Interviewer: A phenylalanine on one strand of our target, a DUF4314 domain-containing protein from Bacillota, sits amid the loops of an antibody Fv.

The target sequence is: MKLPSKEKLEYLRSFYARGRIVVLGEMKDAQAPPPGTYGEIQGVDDAGNILVRWDNGSCLSLILDVDTFFIVKHRPEDIGK

The starting Fv is: VH: QVQLQESGPGLVKPSETLSLTCTVSGFSSTHNVIHWVRQAPGKGLEWLGVIISPTGAFYNTPFTSRLTISVDTSKNQFSLKLSSVTAADTAVYYCARDSGQLILHWGQGTLVTVSS VL: EIVLTQSPDFQSVTPKEKVTITCRASQSGFKGLHWYQQKPDQSPKLLIKHASILMSGIPSRFSGSGSGTDFTLTINSLEAEDAATYYCQQSYVVPWTFGQGTKLEIK

Folding the sequences together gives this model.
């Protein structure tokens, strides 16, 4: 297994900071949340995978450069509720 | 090898709805994430929004009340509707496929003119 | 929303010269900043991703640098084919935004 450099991990952990909200596009896993599921970034592990707590209860990680996702400011409808 | 093709009427009257489609082909993925970007003549690029699923579309702030982006997954066909258009909406409209959170594969664009 | 301000808006350049284009973000995008080239009557083309990583097939005379709020695109020895408009774009957070563009012309 090829681990990211120390410099790359520092970048990833700063960019994919805990608390940022993501929305899933596509993940090739039988247990993947549906596309459009929201989650919150928990951190980045030593392999460079993005740890997420998905709103459907999943804790599957995002694999950078493989899984499709977007970082958003907040979940929809927070003001209209 | 991904190919995107925008289509729709080239002329739209003020106050009406601009309606475009984007057909994505040449790619084996059954799930496509599509951005829409426009460019007024002689002006810069303006990100309009992205659709990540049939129920998940995100819009640039000035367009949240007028813009709808949708997908027909059975046809791999993406649609853009912009209501209440004015001359300021005259632009070349692009659809583009996302890859790794990058706007990577662009269509050739289609000019839409808003004029009486 | 993150506003991207490019400088200069326009530059007329002699071939073989070094060209520097800057992009300043209204808030930190870290390295979520990308550069596109658009030649007349063409769709934009991604040149540099994540501030500094050249896309495959892009000549090595192009380079990018920066992190946070200040980013630079450099063309080390300008070629005639580099006459185009250049845009920075942020992917730090939706909604994504582009800079206003920098047009390069050849003297």

How do they meet?

Designer: Every structure and binding outcome here is computed, not measured. HC and LC mark the binder's heavy and light chains, unmarked residues are the target's, and numbering is sequential along each chain.

That phenylalanine, Phe70, is surrounded by HC Val33, HC His35, HC Val50, HC Ile52, HC Asp98, LC Val94 and LC Trp96. The heavy chain also covers the target's Val23, Glu26 and Pro35, while the light chain reaches Arg20 and the helix bearing Tyr11 and Phe15.

Interviewer: Briefly, HC D98S and binding?

Designer: No predicted effect, so the starting design remains the incumbent. In CDR-H3, the aspartate rests against target Phe70, whereas the shorter serine only grazes it. That contact seems to contribute little.

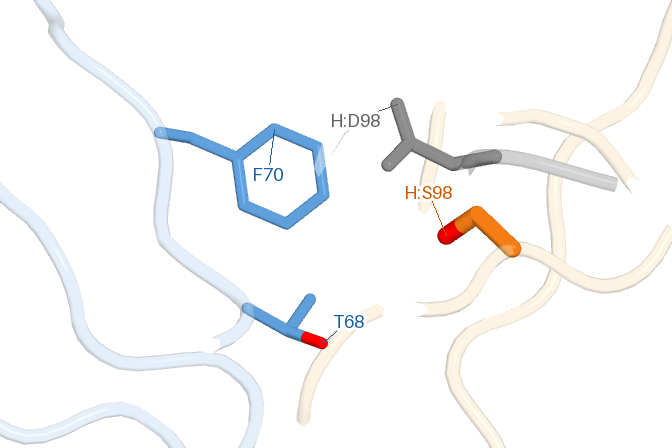
HC D98S is shown with the old side chain in gray, the new one in orange, and target Thr68 and Phe70 in blue. In every panel, a dashed line is a polar contact in that particular model; the discussion ignores those that don't recur across predictions.

Interviewer: What's LC G29I likely to do to binding?

Designer: Likely enhance it greatly, and this variant becomes the incumbent. The contacts don't explain why, since glycine and isoleucine alike only brush target Phe15. Replacing a flexible glycine with a branched hydrophobic residue may steady CDR-L1, but that is an inference.

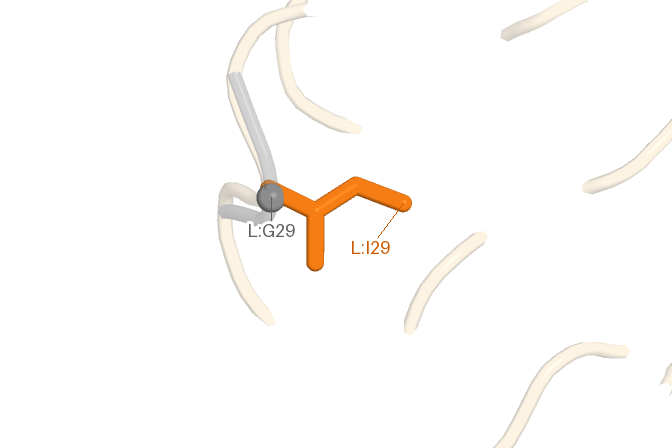
LC G29I is shown with no target residue close enough to be drawn.

Interviewer: How does the HC S29D variant compare with the incumbent in affinity?

Designer: It matches it closely in the prediction and isn't kept. This CDR-H1 position trades a glancing contact with target Glu26 for one with Lys28. Aspartate could pair with lysine, but no salt bridge appears.

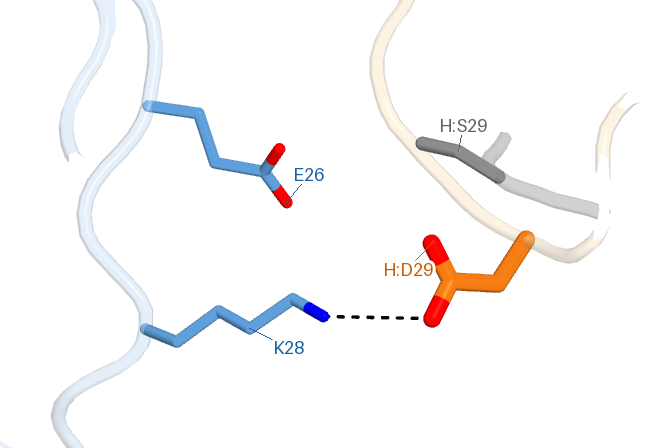
HC S29D is shown with target Glu26 and Lys28.

Interviewer: In short, LC Y92M and binding?

Designer: Predicted to impair it severely, so the tyrosine stays. From CDR-L3, it lies against target Phe15 and Arg20, and its backbone hydrogen-bonds to that arginine. Methionine keeps Phe15 and reaches Tyr16 but loses both links to Arg20, and several heavy-chain contacts change too. A flat ring probably spans the helix and the arginine better than a flexible chain.

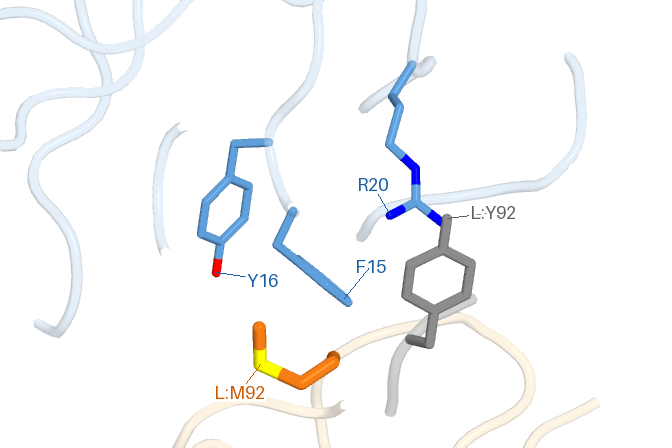
LC Y92M is shown with target Phe15, Tyr16 and Arg20.

Interviewer: What's HC S53W likely to do?

Designer: Likely nothing to binding, and the incumbent stands. The CDR-H2 serine sits against Pro35 in a target loop. Tryptophan, for all its size, only skims that proline, and HC Val33 loses touch with Thr68. The added ring appears to find no useful surface.

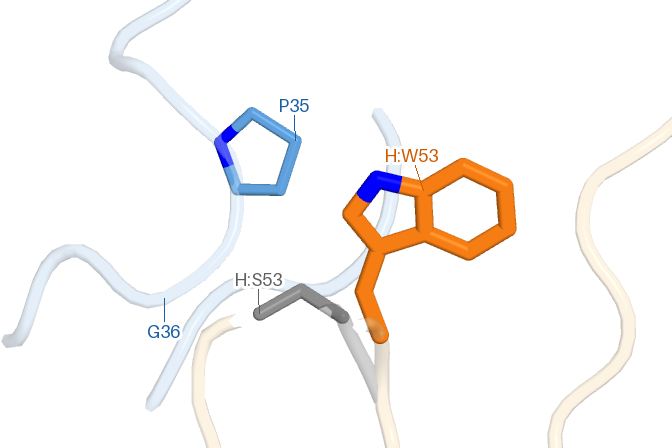
HC S53W is shown with target Pro35 and Gly36.

Interviewer: How does HC H31R/LC Y92Q compare with the incumbent?

Designer: Its predicted affinity falls far short, and neither mutation is kept. In CDR-H1, arginine retains target Pro35 but gives up the histidine's Glu26 contact and its hydrogen bond to the Gly25 backbone. LC Gln92 retains Phe15 but lets go of Arg20. The pose shifts, and HC Arg97 gains a salt bridge to Glu26. The loss of Arg20 echoes the methionine variant, though this round can't apportion the blame.

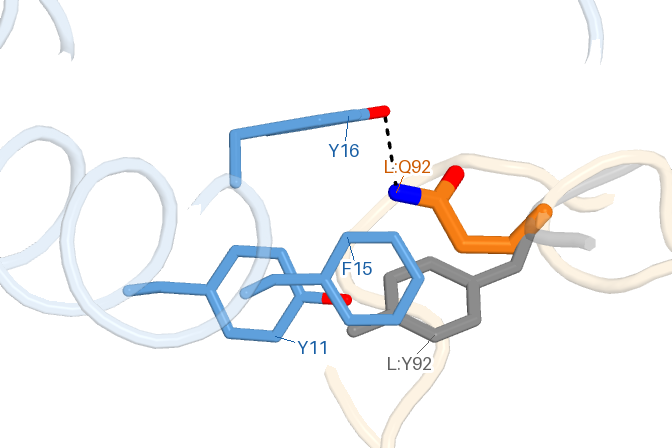
LC Y92Q is shown with target Tyr11, Phe15 and Tyr16, with the old binder laid onto the new pose.

Interviewer: Briefly, HC Q101Y and binding?

Designer: Impairs it badly, as modelled, so glutamine stays. That CDR-H3 residue touches target Phe69 and hydrogen-bonds to its backbone. Tyrosine still touches Phe69 and adds Leu64, but the bond is gone. A slender polar side chain may fit beside this strand better than a rigid ring.

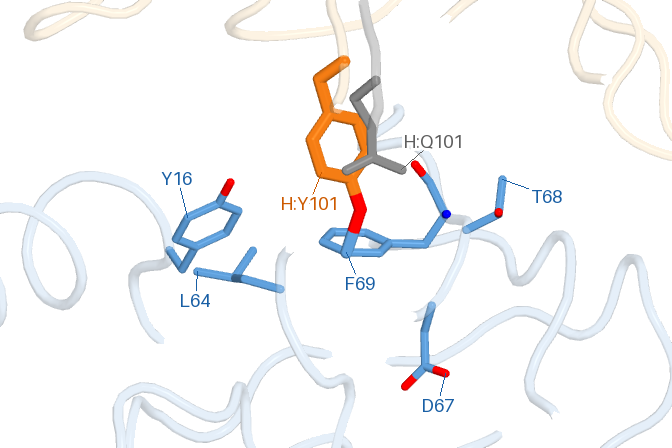
HC Q101Y is shown with target residues including Leu64 and Phe69.

Interviewer: What's LC V93Y likely to do to binding?

Designer: Likely diminish it sharply, so the incumbent holds. The CDR-L3 valine meets target Ile71 and Val72. Tyrosine keeps both and adds Arg20 and Lys73, so the contacts alone don't account for the drop. Perhaps its bulk strains the loop where its neighbours hydrogen-bond to the target.

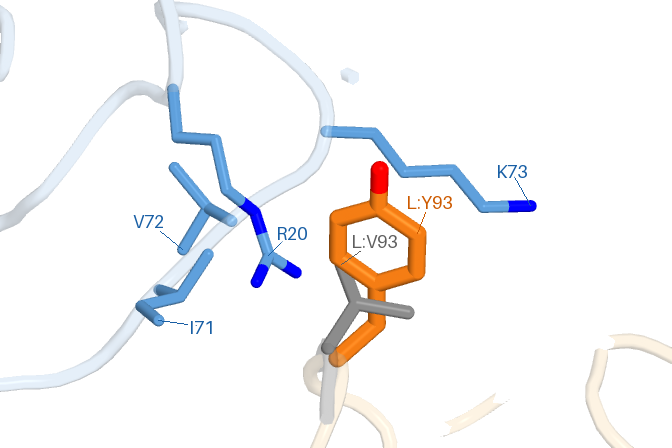
LC V93Y is shown with target Arg20, Ile71, Val72 and Lys73.

Interviewer: Where does LC W96Q stand against the incumbent in affinity?

Designer: Far below it in the prediction, and it is set aside. The CDR-L3 tryptophan presses against target Phe70. With glutamine, the complex has no reliable predicted arrangement, so its contacts can't be described. Presumably a smaller, polar amide is a poor substitute for an aromatic face beside that phenyl ring.

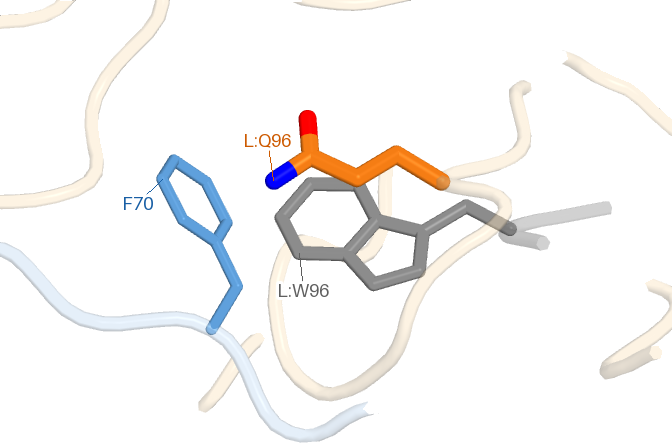
LC W96Q is shown with target Phe70.

Interviewer: In short, HC G56T/LC S91Y and binding?

Designer: Predicted to improve it, and both mutations join the incumbent. In CDR-H2, threonine reaches target Gly36, where glycine has no consistent contact. In CDR-L3, tyrosine settles against Phe15, which serine hardly reaches. Either could be filling spare room, and neither can be credited alone. Contacts shift elsewhere too: HC Gln101 loses its bond to the Phe69 backbone, so that bond by itself seems dispensable.

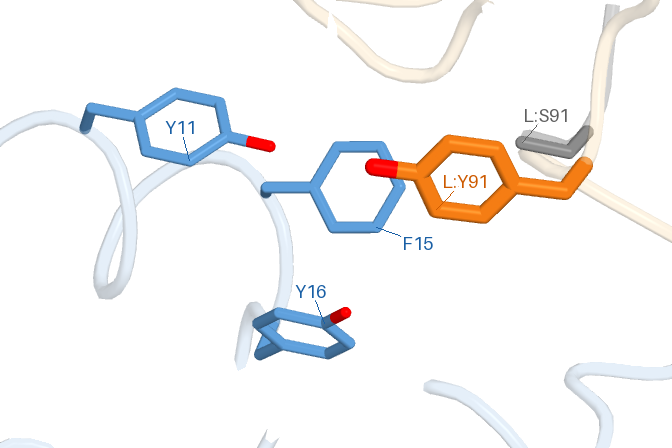
LC S91Y is shown with target Tyr11, Phe15 and Tyr16.

Interviewer: What's HC F58L/LC F30S likely to do to binding?

Designer: Likely nothing, and both phenylalanines stay. Leucine in CDR-H2 keeps target Val72 and exchanges Val23 for Phe70, while serine in CDR-L1 keeps Phe15 and loses Ser14. Neither ring looks essential, although opposing effects could be cancelling.

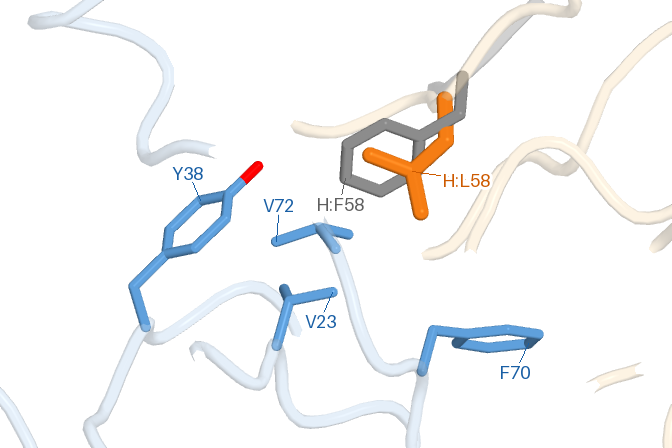
HC F58L is shown with target Val23, Tyr38, Phe70 and Val72.

Interviewer: How does the HC I52W variant compare with the incumbent?

Designer: It falls short in computed affinity and is dropped. The CDR-H2 isoleucine touches target Val23, Gly25, Pro35 and Phe70. Tryptophan keeps those, adds Leu24 and Gly36, and hydrogen-bonds to the Leu24 backbone. However, HC Val33 loses Gly25, and both HC Asp98 and HC Gly100 lose their links to Thr68. The large ring may gain its contacts at the expense of neighbouring loops.

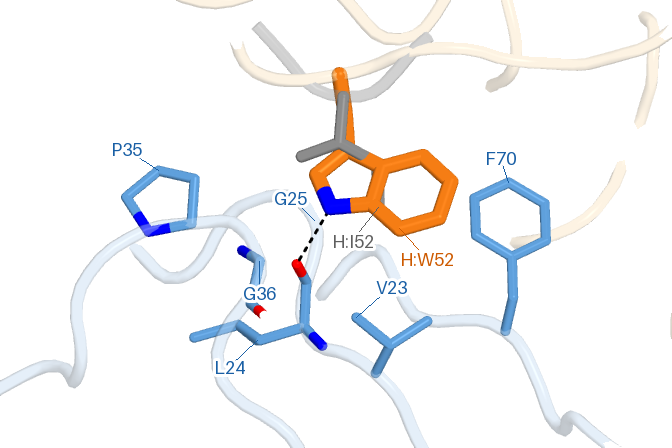
HC I52W is shown with target Val23, Leu24, Gly25, Pro35, Gly36 and Phe70.

Interviewer: Briefly, LC W96Y and binding?

Designer: No effect is predicted, and tryptophan remains. Tyrosine also leans on target Phe70, while CDR-L1 picks up contacts with Tyr11. Set beside the glutamine result, this suggests that the position needs a large ring, though not necessarily an indole.

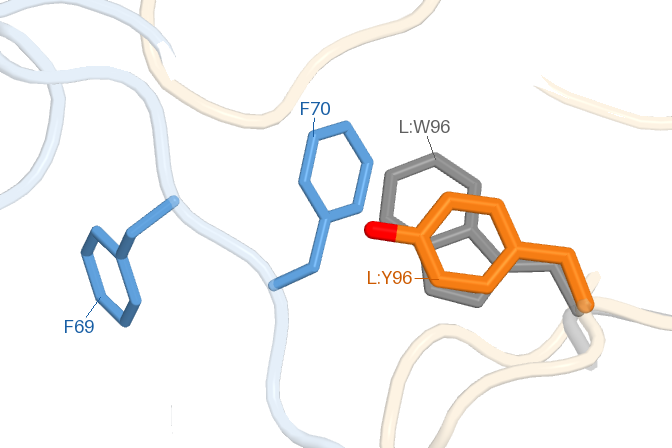
LC W96Y is shown with target Phe69 and Phe70.

Interviewer: What's HC D98S likely to do to binding in the present incumbent?

Designer: Likely enhance it, and the mutation is carried forward. Here the aspartate rests on target Thr68, while serine only grazes Thr68 and Phe70. The gains lie elsewhere: HC Gln101 meets Tyr16, LC Phe30 meets Tyr11, and the LC Lys31 backbone hydrogen-bonds to Tyr11. Removing a charge that is costly to bury may let the loops settle. The same mutation is neutral in the starting design, so its benefit appears to depend on the mutations adopted since.

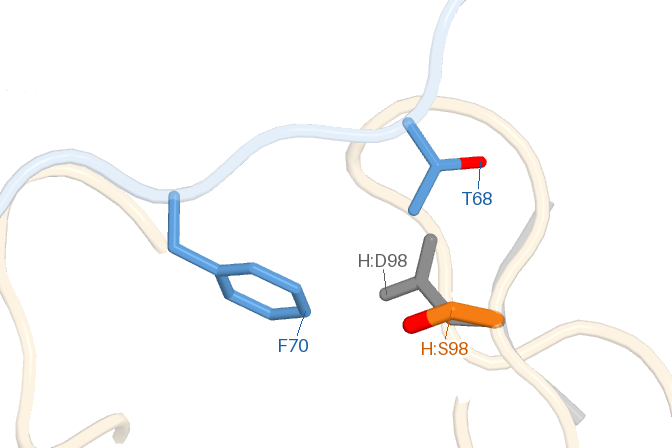
HC D98S is shown with target Thr68 and Phe70.

Interviewer: How does LC F30I measure up to the incumbent?

Designer: Its expected affinity is a close match, so phenylalanine stays. Both side chains cover Tyr11, Ser14 and Phe15 on the target helix, though the variant lacks the LC Lys31 bond to Tyr11. An aliphatic side chain seems to serve as well as a ring here.

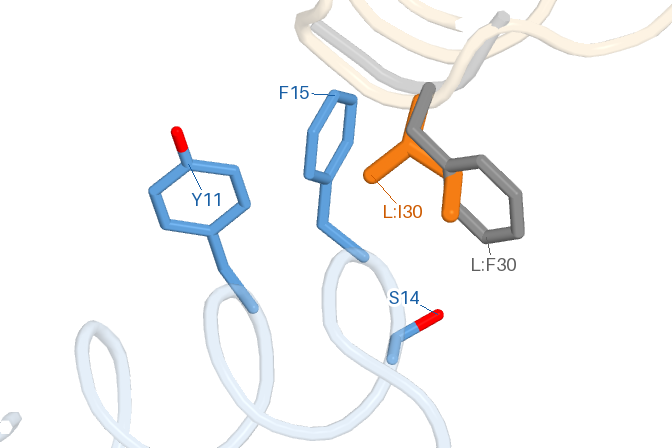
LC F30I is shown with target Tyr11, Ser14 and Phe15.

Interviewer: In short, HC H35Y/Q101V and binding?

Designer: Predicted to impair it, so the incumbent holds. Tyrosine in CDR-H1 touches target Phe70, as histidine does. Valine loses the glutamine's hydrogen bond and packing with Tyr16 and only skims Asp65 and Phe69, while HC Ser99 and HC Leu102 gain contacts with Asp65. Valine may be too short and nonpolar, but the tyrosine could also be responsible.

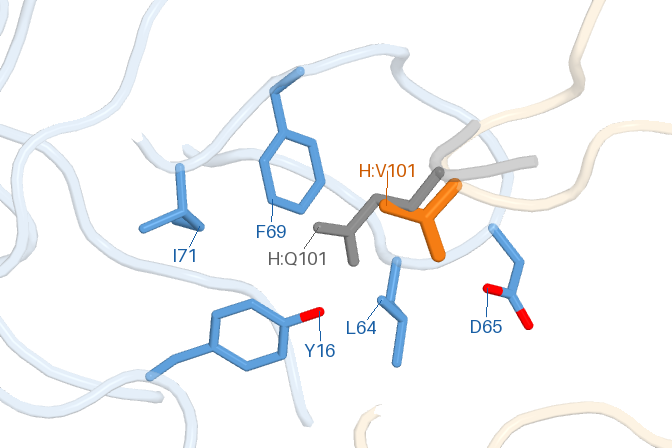
HC Q101V is shown with target residues including Tyr16, Asp65 and Phe69.

Interviewer: Which design comes out best overall?

Designer: The one carrying HC G56T/D98S and LC G29I/S91Y. It is predicted to bind far better than the start, and its interface is modelled with confidence.

Its sequence is: VH: QVQLQESGPGLVKPSETLSLTCTVSGFSSTHNVIHWVRQAPGKGLEWLGVIISPTTAFYNTPFTSRLTISVDTSKNQFSLKLSSVTAADTAVYYCARSSGQLILHWGQGTLVTVSS VL: EIVLTQSPDFQSVTPKEKVTITCRASQSIFKGLHWYQQKPDQSPKLLIKHASILMSGIPSRFSGSGSGTDFTLTINSLEAEDAATYYCQQYYVVPWTFGQGTKLEIK

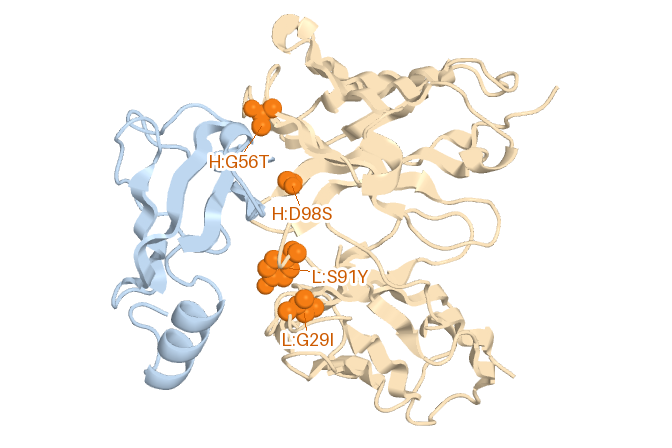
The whole final complex is shown with the target in pale blue, the binder in pale orange, and the side chains that differ from the start as orange spheres.

Interviewer: What does this target want from a binder?

Designer: The predictions favor a largely hydrophobic enclosure for target Phe70, built from HC Val33, HC His35, HC Val50, HC Ile52, LC Val94 and an aromatic ring at LC 96. Beside it, they favor LC Tyr92 spanning Phe15 and Arg20, a compact valine at LC 93, and glutamine at HC 101 reaching Tyr16 and Phe69. Polar links surround this core: HC His31 and LC Val94 hydrogen-bond to the target backbone, while HC Arg97 pairs with Glu26 and LC Lys49 with Asp65.

They also favor isoleucine over glycine at LC 29, HC Thr56 and LC Tyr91 as a pair, and, in that setting, a small neutral serine at HC 98. HC 29, HC 53 and LC 30 look tolerant of the changes tried.

They argue against replacing the rings at LC 92 and LC 96 with flexible chains, and against bulky aromatics at HC 52, HC 101 and LC 93, where touching more of the target comes with weaker predicted binding.